Designing an antibody Fv against a Streptomycetaceae SCO5918 family protein

The site on this SCO5918 family protein posed a mixed chemical problem. It offered exposed strands, with hydrophobic side chains and free backbone groups, flanked by both acidic and basic residues. A binder had to cover the greasy part without leaving nearby charges buried and unpaired.

Target sequence: MRCVIAGVAFDLTKDGVVAAMKGVKAEPATGVYVIVGRGHYPVKQVGEVVTGQDRRDFTATEVARAMTRLGFTVRDAAAEAAARELTPLEAASAMLGTPMSA

Starting Fv: VH: QVQLVQSGAEVKKPGASVKVSCKASGYTFTDYDMHWVRQAPGQGLEWMGRIRPEDGYPKYAPRLQDRVTMTRDTSTSTVYMELSSLRSEDTAVYYCARLDLYYDDDTPYDAYWGQGTTVTVSS VL: DVVMTQSPLSLPVTLGQPASISCKSSQSPPHINAIPDYNWFQQRPGQSPRRLIYKISDRASGVPDRFSGSGSGTDFTLKISRVEAEDVGVYYCMQQTQLPLTFGQGTRLEIK

Here is the predicted structure of the unmutated complex.
């Protein structure tokens, strides 16, 4: 799959990304990340490994789009954290309502 | 069709600045990087930098990075290149260019160049 | 910076005869996944440059079949099988494999 990252063209494959990330320790995923095997990698880390480009020269969006097109799952850790804060409140509300529905 | 139309010729004194515009039409402006390339009289082509119109993120040639600024206005589909502290060796024709790198479909892409803007720096 | 070196810098050719221009890159692409996007441009007198070849050997739209590109590694060649009068101009190789983009010095093609 052809894509542009950091203003230059690359030919990436799903298997190639999996191979390139083998043995790579995931950095903390505090923003947009991609799931590669069992690892949750920030998209900027993946972009650096698979292109050799400095992460300052490309955007998270460029890499996220490329990873999605290759069939990887891309998530946003910040959005997930916000959703979990609402989920405990929603769960508490559901627990309070459960005795009344019985 | 794709058109890149540049602003007119400029005559400047050493130490001044020049700002050249490049208006794009015929395509989705934010989908493609815009490059600036200059050519001194009788000389070859020199890449100056590029700007990504989607977010305005520039990358400049290291030799010019202290003097060049590229900006864009998405509402007018226009890219600007400003070169400061002009010297006589900055006398050149300045081109904007869309230099396609790849495509997401099977449609081949070409390079599209503006008509060029002559900047003359003389004392 | 990647240095692109062209040879020859001046190329007088008889009409109807073949022409060949060599270009060498000082560096390979920075990563195995990088597409080796080496280009050839033609600049006719008084005109903006025109892309002839991209990705080493792919002909740009509207470029006649007499133009062909080849190469591997860091060595690239532009060939014109039969030179026509309209081919007069300066030819530039250019690498688009890493920033900054860099051009060769140019080869001036003339009819003798």
């Amino acid at each position: 799959m052809r894509c542009v990252i950091a203003g230059v063209a690359f030919d990436l494959t799903k298997d190639g990304v999996v191979a390139a990330m083998k043995g790579v320790k995931a950095e903390p995923a505090t923003g947009v990340y991609v799931i590669v095997g069992r690892g949750h990698y920030p998209v900027k880390q993946v972009g650096e490994v698979v292109t050799g480009q400095d992460r300052r020269d490309f955007t998270a969006t460029e890499v996220a789009r490329a990873m999605t097109r290759l069939g990887f799952t891309v998530r946003d850790a910040a959005a997930e954290a916000a959703a979990r804060e609402l989920t405990p409140l929603e769960a508490a509300s559901a627990m309070l309502g459960t005795p009344m529905s019985a | 069709q794709v058109q890149l139309v540049q602003s007119g010729a400029e005559v400047k004194k050493p130490g001044a600045s020049v700002k050249v515009s490049c208006k794009a039409s015929g395509y989705t402006f934010t989908d493609y990087d815009m490059h600036w390339v200059r050519q001194a009289p009788g000389q070859g082509l020199e890449w100056m930098g590029r700007i990504r119109p989607e977010d305005g993120y520039p990358k400049y040639a290291p030799r010019l990075q202290d003097r060049v600024t590229m900006t864009r206005d998405t509402s007018t589909s226009t890219v600007y290149m400003e070169l400061s502290s002009l010297r006589s060796e900055d006398t050149a024709v300045y081109y904007c260019a869309r230099l396609d790198l790849y495509y997401d479909d099977d449609t081949p892409y070409d390079a599209y160049w503006g008509q060029g803007t002559t900047v003359t720096v003389s004392s | 910076d990647v240095v692109m070196t062209q040879s020859p810098l001046s190329l007088p050719v008889t009409l109807g005869q073949p022409a060949s221009i060599s270009c060498k890159s000082s560096q390979s692409p920075p990563h195995i996944n990088a597409i080796p996007d080496y280009n050839w441009f033609q600049q006719r007198p008084g005109q903006s440059p025109r892309r002839l070849i991209y990705k080493i050997s792919d002909r740009a739209s509207g470029v006649p079949d007499r133009f062909s590109g080849s190469g591997s590694g860091t060595d690239f060649t532009l060939k014109i099988s039969r030179v026509e009068a309209e081919d007069v101009g300066v030819y530039y190789c250019m690498q688009q494999t890493q920033l900054p983009l860099t051009f060769g010095q140019g080869t001036r093609l003339e009819i003798k």

All structures and binding effects here were inferred by computation, and none was observed experimentally. Numbering runs sequentially along each chain. Binder residues are labelled heavy or light, and unlabelled numbered residues belong to the target.

At the start, light Asn33 and light Ile35 in CDR-L1 paired their backbones with Asp11 and Ala9. CDR-H3 lay against the region around Val4, while heavy Arg52 and heavy Lys59 in CDR-H2 formed salt bridges with Glu62 and Asp57. Each candidate was made from, and compared with, the best design so far, called the template.

1. The first candidate combined heavy Y57F, heavy D104S and light I35D. Heavy Tyr57 had hydrogen-bonded to the Arg56 backbone, heavy Asp104 had grazed Arg2, and light Ile35 had rested against Arg2, Ala9, Phe10 and Asp11. It scored far below the template. No reliable pose emerged, but putting a carboxylate beside Phe10 and Asp11 was one plausible cost.

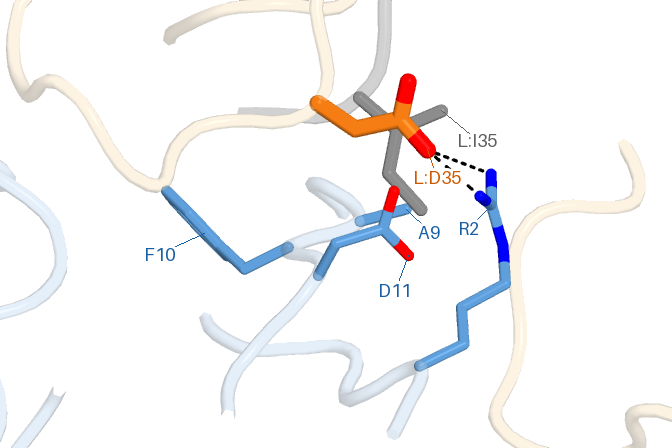
Light I35D beside Arg2, Ala9, Phe10 and Asp11, with the old side chain gray, the new one orange and target residues blue. Here and below, any dashes link polar atoms that lie close in one sampled model; the text goes by what most predictions agree on, which may be fewer bonds.

2. Next came heavy Y109D, light H31E and light A34M. Heavy Tyr109 had lacked a steady partner, light His31 had hydrogen-bonded to the Val49 and Val50 backbones, and light Ala34 had touched Phe10. The set was predicted to be helpful and became the template. Heavy Asp109 formed a salt bridge with Arg2, light Glu31 met Phe10 and Thr51, and light Met34 spanned Val8 and Phe10. Charge pairing and wider hydrophobic cover may both have contributed.

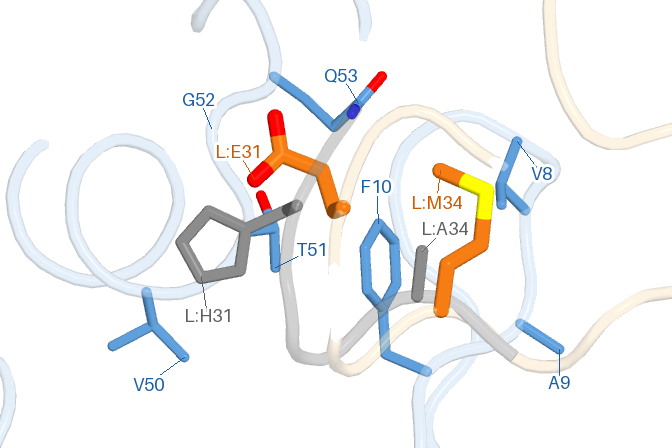
Light H31E and A34M near Val8, Phe10, Val50 and Thr51.

3. Heavy Y57W, Y102F and D104P replaced a tyrosine lying against Arg56 and two CDR-H3 residues that skimmed Arg2. The candidate scored below the template. The tryptophan gained a hydrogen bond to the Arg56 backbone, but losses elsewhere, including heavy Tyr103 with Arg69 and light Asn33 with Leu12, may have outweighed it.

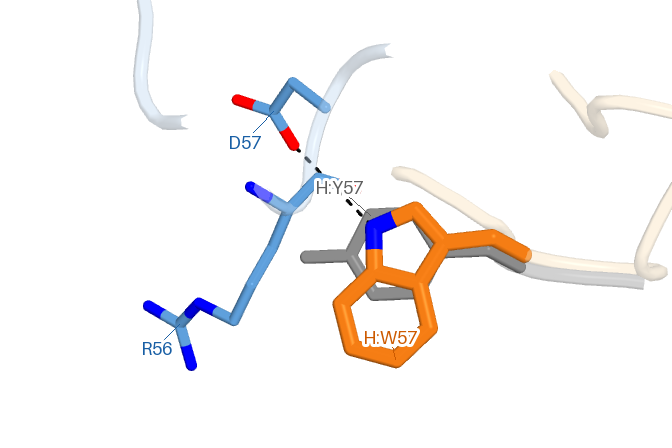
Heavy Y57W beside Arg56 and Asp57.

4. Light E31H alone restored histidine where glutamate had touched Phe10 and Thr51. A weaker binder was expected. The histidine contacted Val50 and Thr51, and heavy Arg50 lost a hydrogen bond to the Ala6 backbone. This suggested that glutamate had earned part of the earlier gain, perhaps through how it seated the loop.

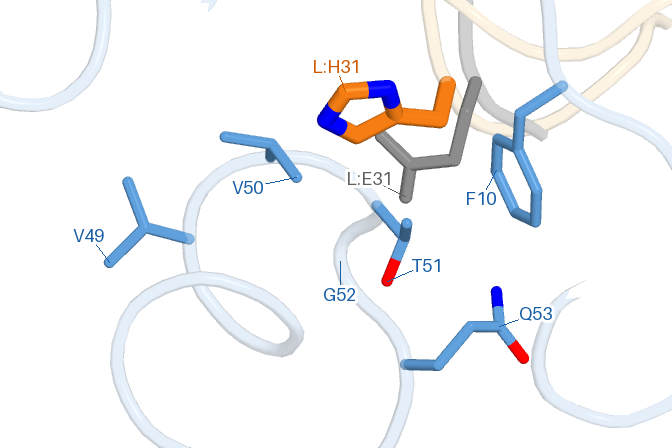
Light E31H among Phe10, Val50 and Thr51.

5. Heavy Y102E and D105Y accompanied light I35V. The heavy tyrosine had brushed Arg2 and Val4, the aspartate had leaned on Arg2, and the light isoleucine had covered Arg2 and Ala9 through Asp11. Together they were predicted to be harmful. Heavy Tyr105 found no stable partner, and valine kept the Ala9 backbone bond but missed Asp11, so thinner packing was a possible cause.

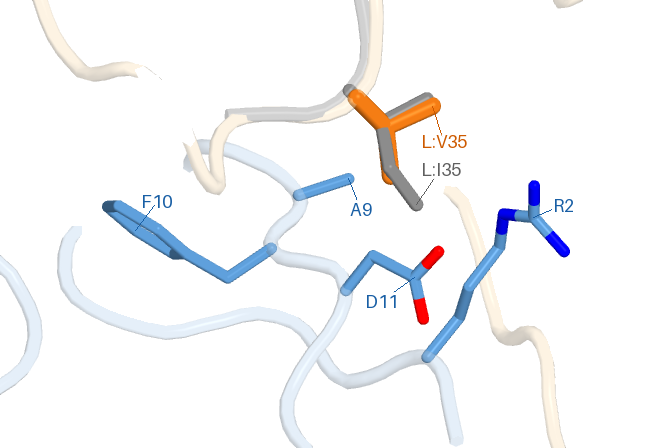
Light I35V with Arg2, Ala9, Phe10 and Asp11.

6. Heavy Y57F, L101Y and D105S altered, respectively, a contact with Arg56, glancing contacts with Arg2, Val4 and Ala9, and packing against Arg2. This candidate scored far below the template and could not be placed confidently. Crowding by the larger tyrosine was conceivable, but no mutation could be singled out.

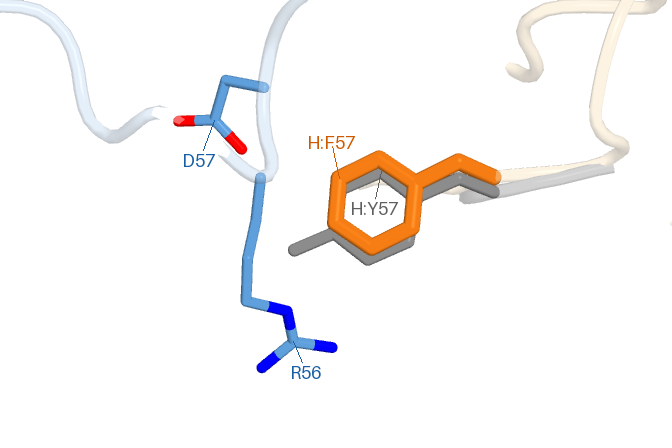
Heavy Y57F, laid onto the earlier design's pose, near Arg56 and Asp57.

7. Heavy K59F and D100H came with light I35L. Heavy Lys59 had paired with Asp57, heavy Asp100 had just reached Gly7, and light Ile35 had lain along Ala9 through Asp11. The result was expected to be a much weaker binder. Leucine preserved the isoleucine's contacts and histidine hydrogen-bonded to Arg2, but phenylalanine made no lasting contact. The lost salt bridge was a likely contributor.

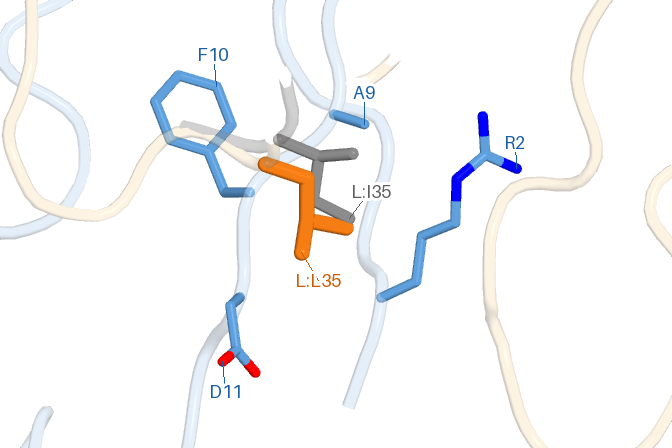
Light I35L against Arg2, Ala9, Phe10 and Asp11.

8. This candidate carried heavy Y103W, heavy D109Q and light N33I. The tyrosine had contacted Val4, Arg65 and Arg69, the aspartate had paired with Arg2, and the asparagine had hydrogen-bonded to the Asp11 and Val50 backbones. The combination was predicted to be very harmful. With no trustworthy pose, the loss of a charge and a polar side chain remained only a possible explanation.

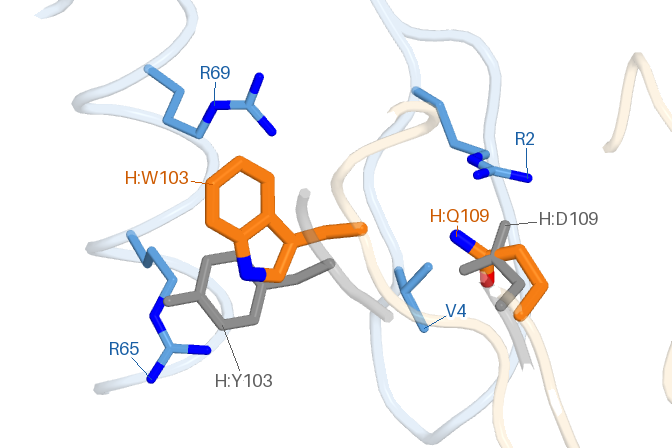
Heavy Y103W and D109Q near Arg2, Val4, Arg65 and Arg69.

9. Heavy Y103D, light M34R and light I35L changed residues that had covered Val4, Val8 and Phe10, among others. The candidate scored far below the template. Its binding geometry was uncertain, though two new charges facing hydrophobic surface would probably have been costly to strip of water.

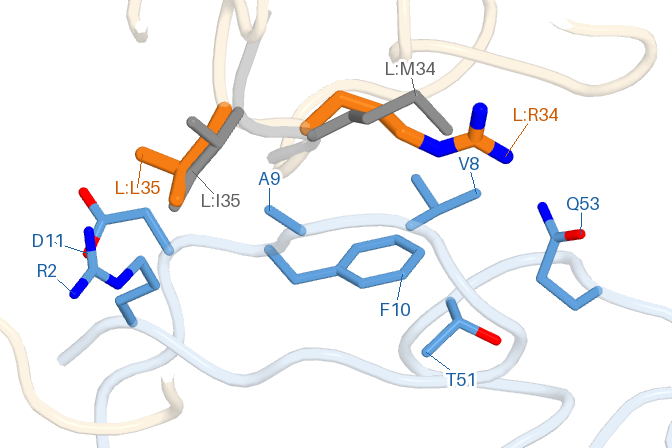
Light I35L and M34R around Val8, Ala9, Phe10 and Asp11.

10. Heavy K59H and D109W replaced the salt-bridge partners of Asp57 and Arg2, while light I35E replaced the isoleucine beside Phe10 and Asp11. Much weaker binding was predicted, with no dependable pose. Removing both charge pairs while adding an acid near Asp11 offered several possible causes.

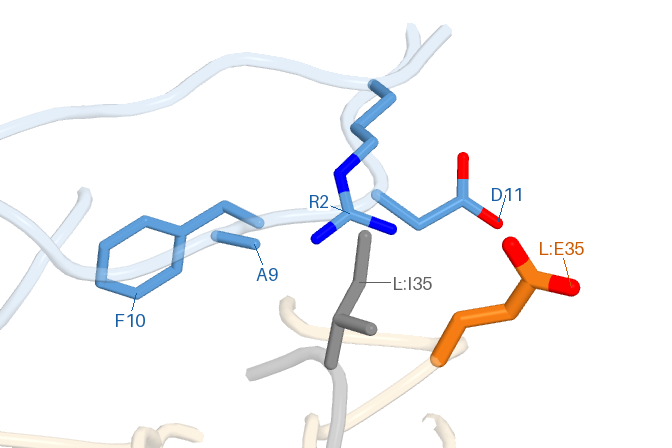
Light I35E next to Arg2, Ala9, Phe10 and Asp11.

11. Light I32P changed a CDR-L1 residue that had made no consistent target contact. It scored above the template and was carried forward. Proline made none either, so contacts did not explain the gain. Its restricted backbone may have steadied the loop in its bound shape.

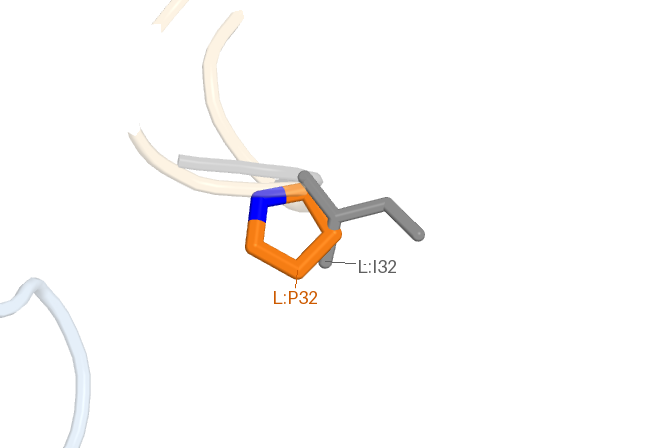
Light I32P, with no target residue close enough to draw.

12. Heavy A111F, light D37I and light L99Q all altered positions without steady target contacts. The candidate was expected to be a stronger binder and became the template. Light Ile37 grazed Ala9, light Gln99 brushed Ala6 through Val8, and heavy Phe111 stayed off the target. Heavy Leu101 shifted from Arg2 onto Val4 and Val8, suggesting an indirect packing benefit that could not be assigned to one mutation.

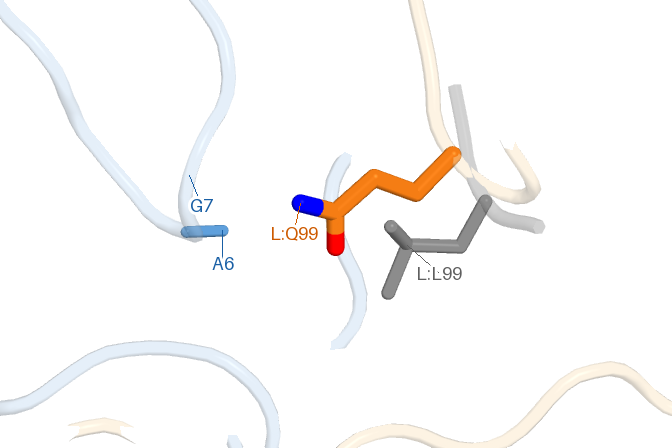
Light L99Q near Ala6 and Gly7.

13. Light I37L exchanged the isoleucine grazing Ala9 for its isomer. This was predicted to be very harmful. Leucine packed more fully against Ala9, while heavy Tyr103 lost Cys3. Those small shifts hardly explained the size of the drop, although different branching might have disturbed the neighbouring loops.

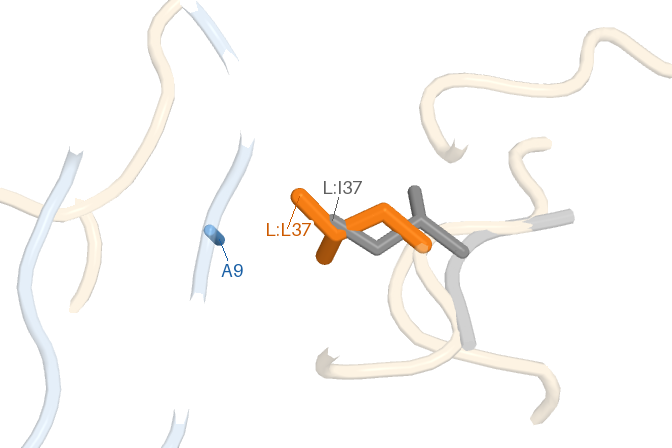
Light I37L beside Ala9.

14. Light I35R put arginine where isoleucine had contacted Arg2, Ala9, Phe10 and Asp11. It scored below the template. The Ala9 backbone bond survived, but packing with Phe10 and Asp11 disappeared and the new charge sat near Arg2. Repulsion and poorer cover probably both mattered.

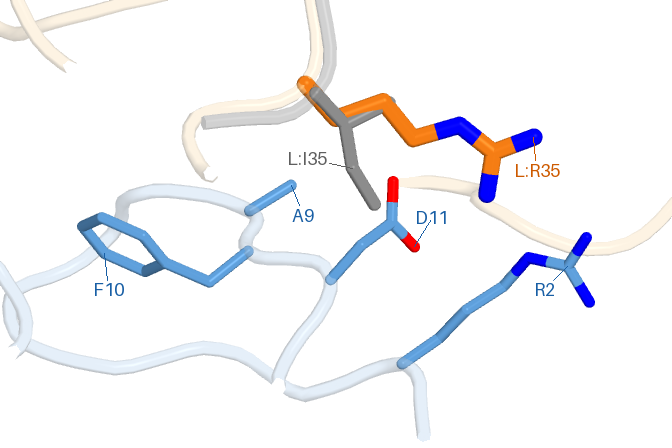
Light I35R with Arg2, Ala9, Phe10 and Asp11.

15. Heavy L101N joined light E31H and M34V. The leucine had covered Val4 and Val8, the glutamate Thr51 and Gly52, and the methionine Val8 and Phe10. A weaker binder was expected. Histidine regained hydrogen bonds to the Val49 and Val50 backbones and valine kept both partners, but asparagine only skimmed Val4, which heavy Tyr103 also left. Reduced hydrophobic cover may have contributed.

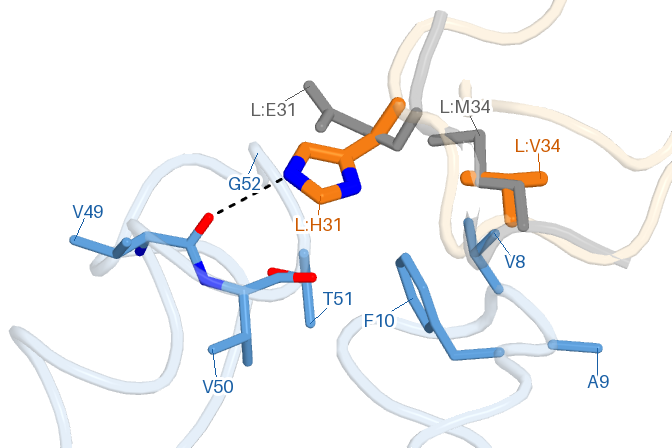
Light E31H and M34V near Val8, Phe10, Val49, Val50 and Thr51.

16. Light M34V alone shortened the side chain lying across Val8 and Phe10. The mutation was predicted to be harmful. Valine touched the same residues, so the contacts gave no clear reason, but the longer, flexible methionine may have fitted that surface more closely.

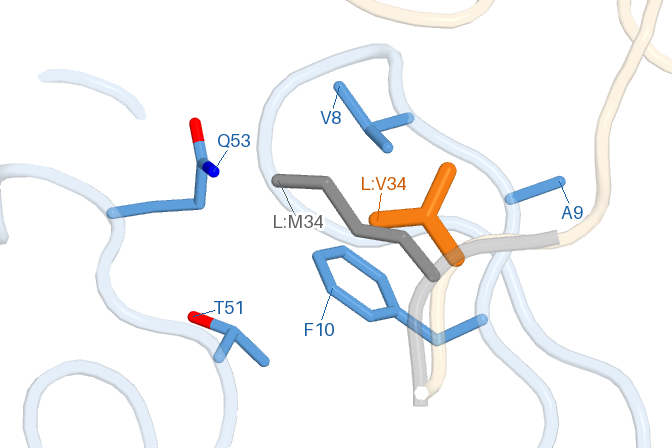
Light M34V beside Val8, Ala9 and Phe10.

17. Light E31H, M34A and Q99L restored three starting residues. Glutamate had touched Thr51 and Gly52, methionine Val8 and Phe10, and glutamine, faintly, Ala6 through Val8. The candidate scored far below the template. Histidine kept the same partners, but alanine lost Val8 and leucine brushed only Ala6, consistent with a benefit from covering Val8.

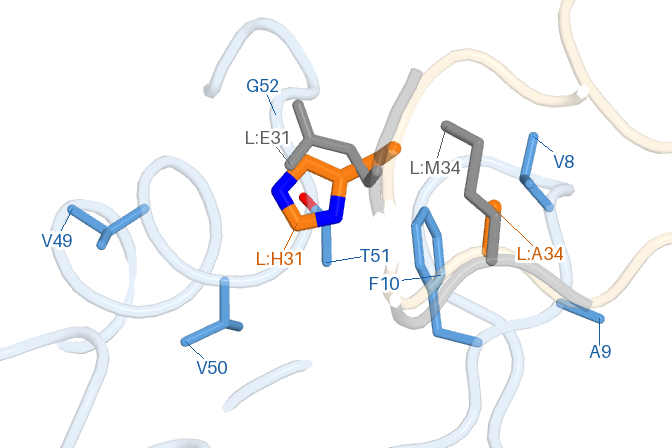
Light E31H and M34A near Val8, Phe10, Thr51 and Gly52.

18. Heavy R52T and D104N were combined with light Q99D. The arginine had paired with Glu62, the aspartate had grazed Arg2, and the glutamine had skimmed Ala6 through Val8. A much weaker binder was expected. No convincing pose was found, but threonine could not have replaced the Glu62 salt bridge, making that loss a reasonable suspect.

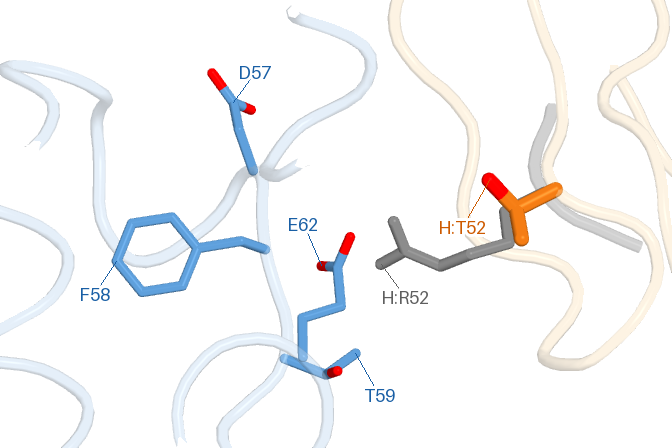
Heavy R52T, laid onto the earlier design's pose, near Asp57, Phe58 and Glu62.

The best design was candidate 12, predicted to be a much stronger binder than the start, with a confidently modelled interface. It carried heavy Y109D and A111F, plus light H31E, I32P, A34M, D37I and L99Q.

Final Fv: VH: QVQLVQSGAEVKKPGASVKVSCKASGYTFTDYDMHWVRQAPGQGLEWMGRIRPEDGYPKYAPRLQDRVTMTRDTSTSTVYMELSSLRSEDTAVYYCARLDLYYDDDTPDDFYWGQGTTVTVSS VL: DVVMTQSPLSLPVTLGQPASISCKSSQSPPEPNMIPIYNWFQQRPGQSPRRLIYKISDRASGVPDRFSGSGSGTDFTLKISRVEAEDVGVYYCMQQTQQPLTFGQGTRLEIK

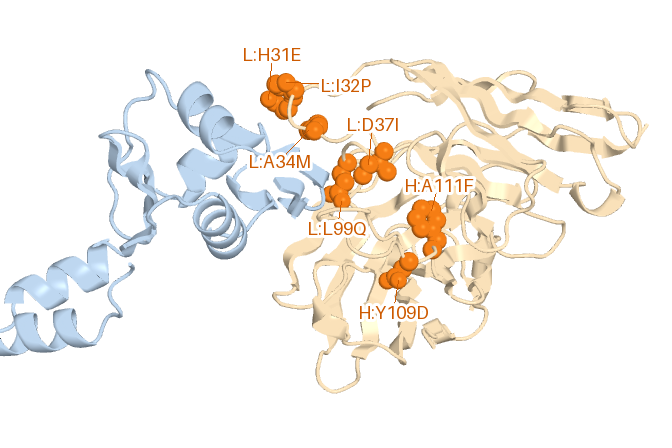
The final complex, with the target pale blue, the binder pale orange and side chains that differ from the start as orange spheres.

Overall, the predictions favored an interface built on CDR-L1, with light Asn33 and light Ile35 pairing backbones with Asp11 and Ala9. They preferred a long hydrophobic side chain, methionine, at light 34 over Val8 and Phe10, and glutamate over histidine at light 31. Light Pro32 and light Ile37 mattered despite little or no target contact.

On the heavy chain, the favored design covered the Val4 region with hydrophobic heavy Leu101 and aromatic heavy Tyr103, and met Glu62 and Asp57 with basic heavy Arg52 and heavy Lys59. It also kept heavy Asp109, although its Arg2 salt bridge was not among the final model's main contacts. All of these were changed only in combinations, so their individual weights remained uncertain.

The predictions argued against charge at light 35, shorter side chains at light 34 and, less directly, removing the salt bridges or making the hydrophobic contacts polar. Even a conservative swap, isoleucine to leucine at light 37, was strongly disfavored.